# Minibinder variants against a lasso peptide biosynthesis protein

Target, a gammaproteobacterial lasso peptide biosynthesis protein or one domain of it: MDKIGGIEIKVAKNWIMNAMAIGERENDRLLSDIFSVYLESMLHNQWRGACHDLSTAFYMTLSEYDLKPTLCTGVVRSESNDLFDHSWVEINNKIYDFAICYPLTQGKVVSPPIFA

Starting minibinder, 69 residues: NLFPENVYTDDDYAELLDAMNALFGGGGADDDDTSPAAYERRLRRFLSVMKRLVRKLRRKRAEAEAAAQ

Co-folded model of the target and the binder:
């Protein structure tokens, strides 16, 4: 199987590895583990266009671990100049957004996941 | 399974799918949209599954690190 959720498995594995490496380097391992579980779950189940539900759940999970997240919403402009509503989480002014890679039901990757 | 430790089993993914379907399965065409409490209950169920998956990942990573020592 070369793909998961429409993404090459090598690319998806690299996204997970990058988040975990940053978590180790910044001593944020719990945060990177939670982020990686959400990212993997989203890709495995092909949740396109579910950024609001997934970001809310991620926010609530982080809150239960006392990581003090802020749930953010906004309007994002794609490279094709389309506007779409999006949700993500911030901690200490850093962005944690795994759903940005599946922003709309059209399934096109707009960005790799953002971890800090 | 994207994790190098091959953490999740088919049963784990089945439980996750079941919780997802509960959260999304009564979606836009269903009268459940009139019940914020029902939505919150389904979300809490999903959160419970996600927390178990997080704990499992952390346990498996700790085991792998100990074995590499």

The site was mostly helical, with hydrophobic target residues such as I16, I34, V37, W47 and M60 lying among charged ones such as R29, D33, E40 and E64. The binder covered it with an N-terminal loop and two helices.

All structures and binding effects here were predicted by computation, and experiments might show something different. Each candidate was compared with the reference, the best design up to that point.

## 1. F3Y+F46L

F3Y+F46L left predicted affinity about the same. In the binder's loop, Y3 kept most of the phenylalanine's contacts and added hydrogen bonds to the backbone of target S36 and V37. On helix 2, the smaller L46 scarcely reached target A57. A gain and a loss may have cancelled, or neither mattered much.

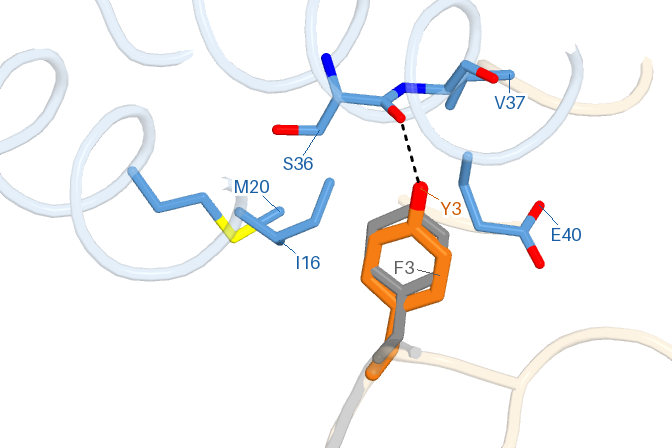
F3Y, with the old side chain in gray, the new one in orange, and target I16, M20, S36, V37 and E40 in blue. Each close-up shows one of several predicted models, with close polar atoms joined by dashes; the text counts only contacts that most of the models share.

## 2. L17D

With L17D, predicted affinity held steady. This helix 1 leucine had only grazed target N45, and aspartate likewise just brushed target H44 and N45. The position was probably peripheral enough to accept a charge.

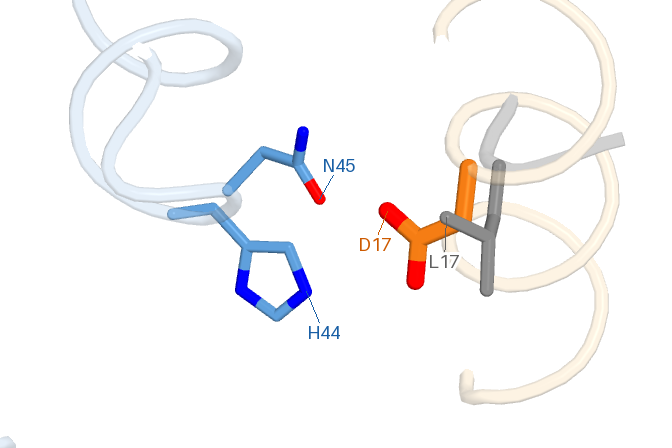
L17D beside target H44 and N45.

## 3. R58Q

R58Q made no clear difference to predicted affinity. On helix 2, arginine had rested against target L30 and formed a salt bridge with target D33, whereas glutamine hardly met either. The bridge seemed dispensable, perhaps because binder R61 also paired with that aspartate.

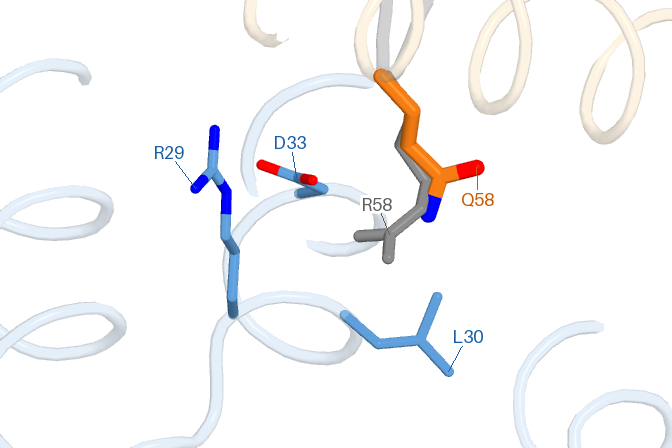
R58Q with target R29, L30 and D33.

## 4. M50H+R58Y

Predicted affinity fell with M50H+R58Y. On helix 2, H50 kept methionine's contact with target Y38, lost target V37 and hydrogen-bonded to target S41. Binder Y58 replaced the salt bridge to target D33 with a hydrogen bond, and binder L57 and R61 also lost contacts. A polar ring may suit the hydrophobic patch at position 50 poorly, but neither mutation was tested alone.

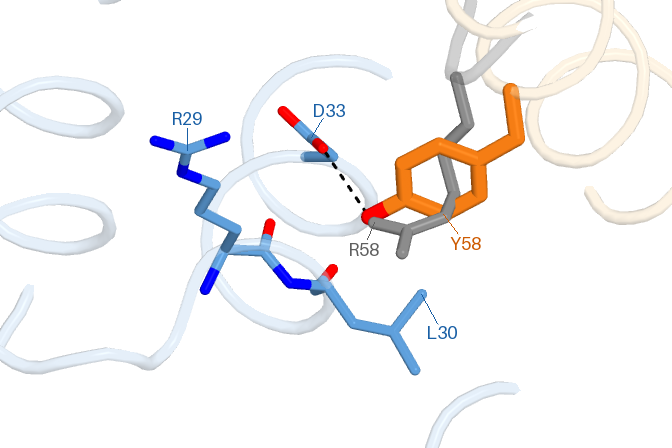
R58Y with target R29, L30 and D33.

## 5. N1Q

N1Q raised predicted affinity, and this candidate became the reference. At the binder's N-terminus, asparagine had only skimmed target K13 and E40, while glutamine settled against target I9. Its extra methylene plausibly supplied the reach. The gain came even though binder L57 lost contact with target M20.

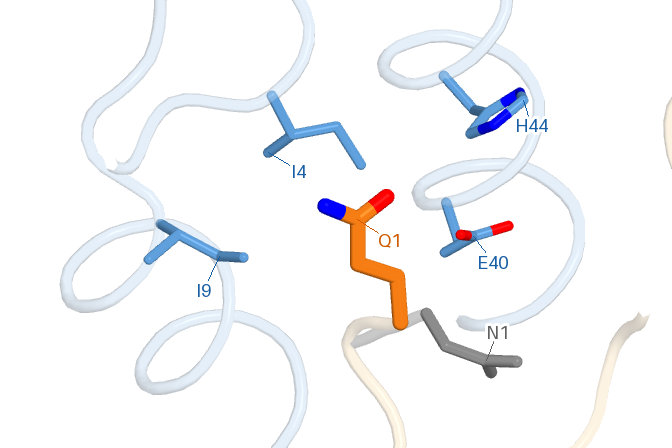
N1Q near target I4, I9, E40 and H44.

## 6. L43V

Predicted affinity was essentially unchanged by L43V. On helix 2, valine lay against target M60 as leucine had, so a shorter side chain apparently sufficed. Elsewhere, some hydrophobic contacts formed and others disappeared.

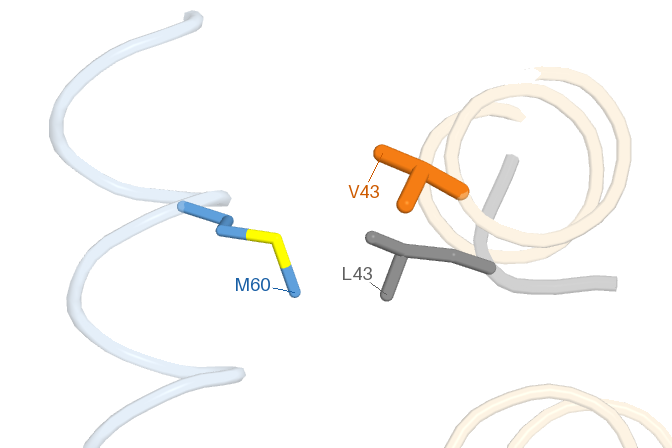
L43V next to target M60.

## 7. F24R

F24R kept predicted affinity level. The helix 1 phenylalanine had leaned on target D53, while arginine made only glancing contact with it and with target W47 through A50. No salt bridge to the aspartate appeared. Binder F46 gained contact with target W47, possibly compensating for the lost ring.

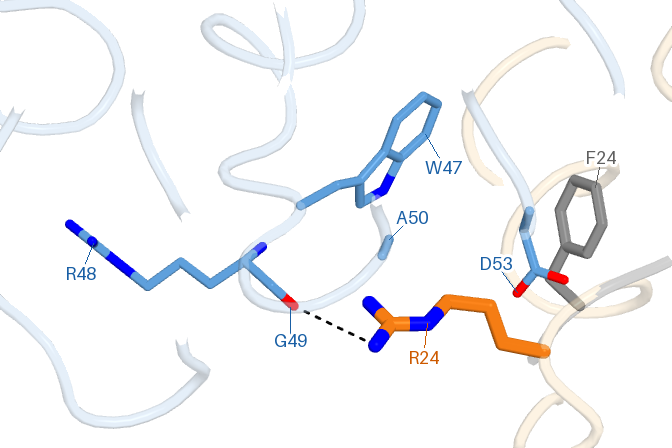
F24R with target W47, R48, G49, A50 and D53.

## 8. L57N

L57N caused a large fall in predicted affinity. The helix 2 leucine had sat against target D33 and V37. Asparagine still touched the valine and hydrogen-bonded to the aspartate's backbone, but contacts shifted across the binder's loop and both helices. That bond probably could not repay the cost of burying a polar amide in place of leucine.

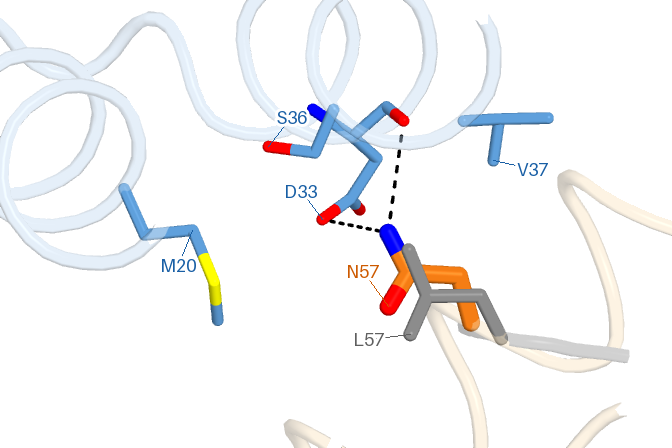
L57N among target M20, D33, S36 and V37.

## 9. L2E+L43M

After L2E+L43M, predicted affinity stayed about where it was. Binder L2 had contacted target I4, I9, A12, I16 and E40, whereas glutamate only brushed target M20. Binder M43 met target T56 and A57 instead of M60. A new salt bridge between binder E5 and target K13 may have offset the loop's lost packing.

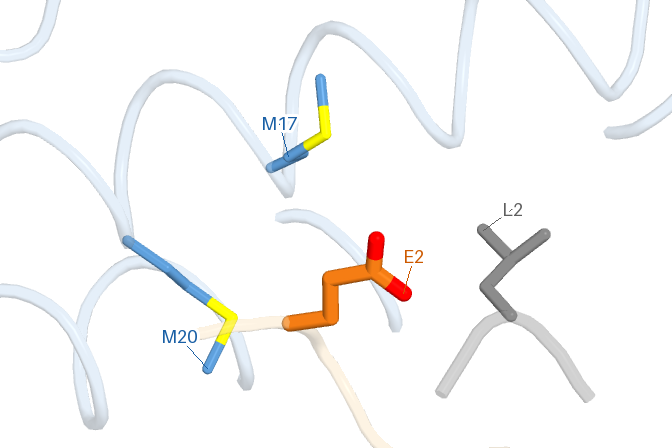
L2E near target M17 and M20, with the old binder laid onto the new pose.

## 10. R61K

R61K had little effect on predicted affinity. On helix 2, lysine gave up arginine's contact with target M20 but kept the salt bridge to target D33, still close to the like-charged target R29. Either positive side chain seemed adequate.

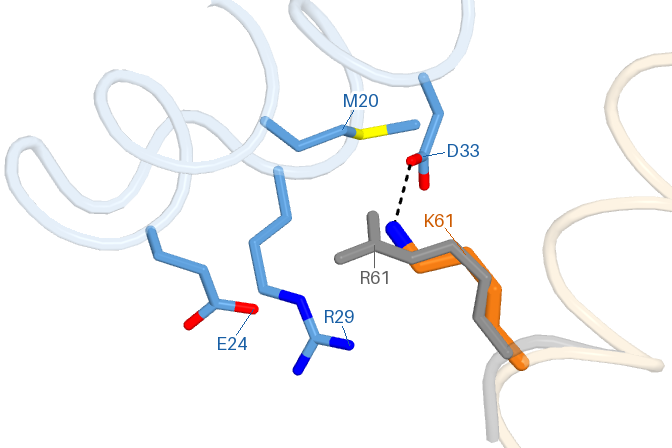
R61K with target M20, E24, R29 and D33.

## 11. R58M+E65Y

R58M+E65Y lowered predicted affinity. Binder M58 still lay against target L30 and D33 but could form no salt bridge. Further along helix 2, tyrosine lost the glutamate's bridge to target R29 and found no lasting partner. The earlier tolerance of R58Q points toward E65Y, or toward losing both bridges together, without settling the matter.

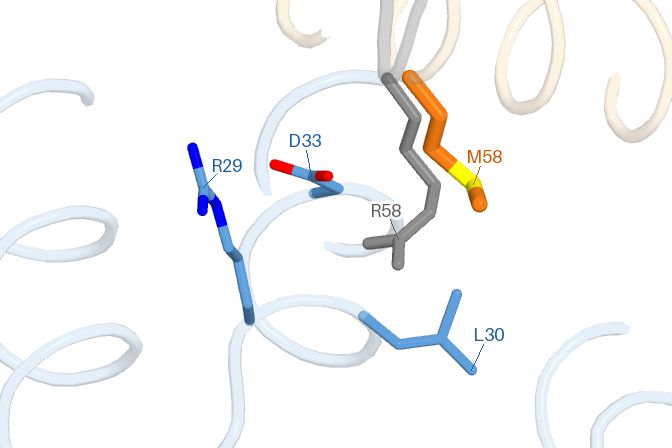
R58M with target R29, L30 and D33.

## 12. Y13S+E65W

Predicted affinity dropped with Y13S+E65W. On helix 1, Y13 had hydrogen-bonded to target E40 and pressed against target H44, and the short serine retained only a faint contact with the histidine. Binder W65 lost the bridge to target R29 and made no stable contact. Either loss, or both, could explain the result.

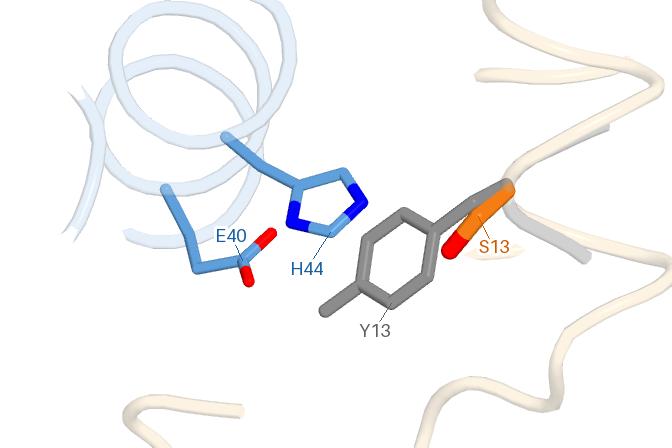
Y13S beside target E40 and H44.

## 13. L43V+K51W

With L43V+K51W, predicted affinity fell. Binder V43 kept the contact with target M60. On helix 2, W51 exchanged lysine's salt bridge to target E64 for packing against target Y65. Since L43V alone had been neutral, K51W was the likely cause, suggesting that an aromatic contact could not replace the charge pair.

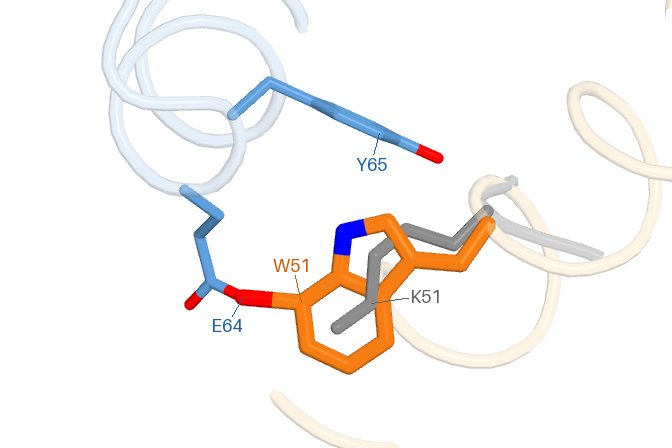
K51W with target E64 and Y65.

## 14. Y8N+V54F

Predicted affinity fell steeply with Y8N+V54F. In the binder's loop, Y8 had only skimmed target V37 and E40, and asparagine held no contact. On helix 2, V54 had fitted against target I34 and V37, while phenylalanine left V37 and spread over target L30, D33, I34 and Y65. Contacts changed elsewhere too, so the ring may have displaced the binder, though its effect was not isolated.

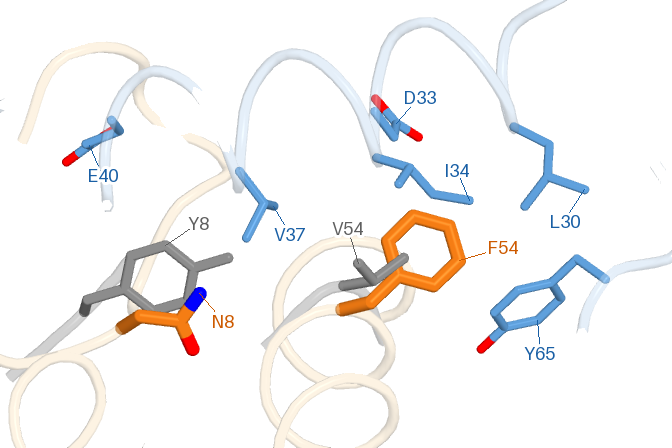
V54F and Y8N with target L30, D33, I34, V37, E40 and Y65.

## 15. Q1W+M20I

Q1W+M20I brought predicted affinity down. Binder W1 lay against target I4 and H44, abandoning glutamine's contact with target I9. On helix 1, isoleucine kept methionine's contact with target W47 and added target N45. The relocated terminus or a β-branched residue in the helix could have been costly, but the contacts did not distinguish them.

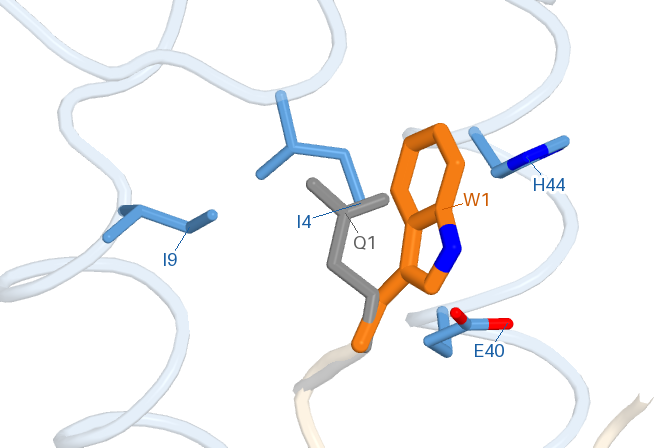
Q1W near target I4, I9, E40 and H44.

## 16. F3Y+L43K

Predicted affinity rose with F3Y+L43K, and both mutations joined N1Q in the reference. Binder Y3 kept target I16 and M20 but released target S36, V37 and E40, and binder L2 also lost contacts. Binder K43 still rested on target M60, presumably through its aliphatic stem. On helix 1, L17 gained target W47, and binder M20 gained target D53 and A57. Closer seating of that helix may explain the rise, but neither mutation can be credited alone.

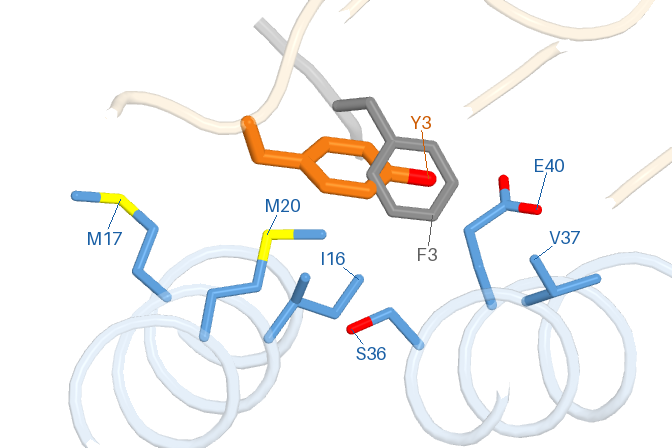
F3Y with target I16, M17, M20, S36, V37 and E40.

## 17. Y8L+M50L

Y8L+M50L produced no clear shift in predicted affinity, so the reference stood. Binder L8 remained as marginal as the tyrosine. Binder L50 kept target Y38 and T61 but lost target V37, which binder V54 picked up. Leucine apparently preserved enough of methionine's hydrophobic fit.

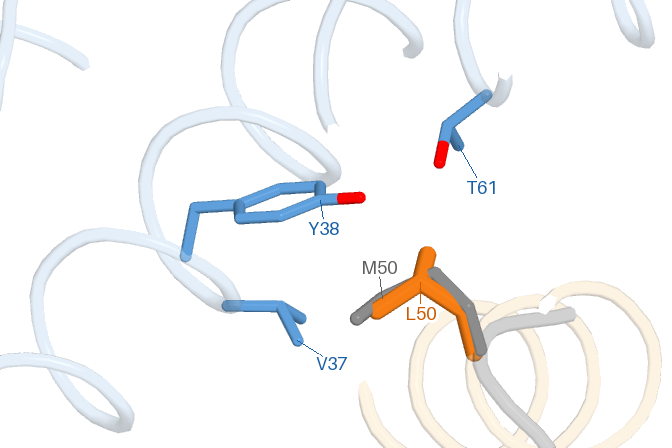
M50L with target V37, Y38 and T61.

## The best design

The best design carried N1Q+F3Y+L43K, and its predicted affinity was far above that of the start, with a confidently modelled interface.

Sequence: QLYPENVYTDDDYAELLDAMNALFGGGGADDDDTSPAAYERRKRRFLSVMKRLVRKLRRKRAEAEAAAQ

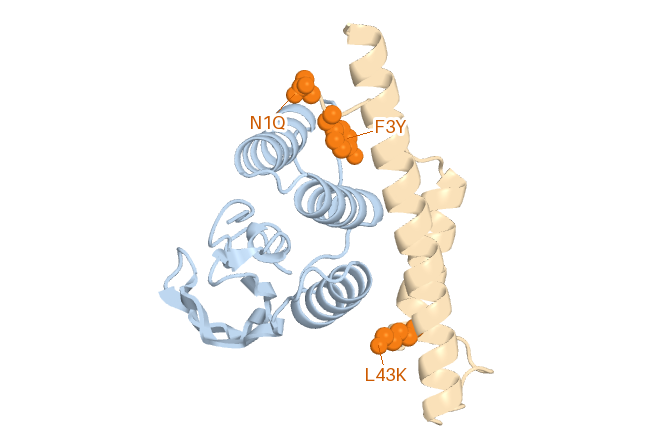
The final complex, with the target in pale blue, the binder in pale orange and side chains that differ from the start as orange spheres.

## What this target wants from a binder

The predictions favored a hydrophobic face on helix 2 against target I34, V37 and Y38: leucine at 57, a compact valine at 54, and methionine or leucine at 50. Around it, they favored charge pairs from binder K51 to target E64 and, less certainly, from binder E65 to target R29. Arginine or lysine at binder position 61 served target D33.

On helix 1, the best model had Y13 against target E40 and H44, and hydrophobic residues around target W47 and A57. The favored binder also had glutamine at position 1, and Y3 together with K43. Its positions 17, 24, 43 and 58 each tolerated a single substitution.

The clearest things to avoid in the binder were polar asparagine at 57 and tryptophan at 51. On the weaker evidence of paired mutations, the predictions also disfavored a bulky ring at 54, histidine at 50, serine at 13, aromatics at 65, and Q1W combined with M20I.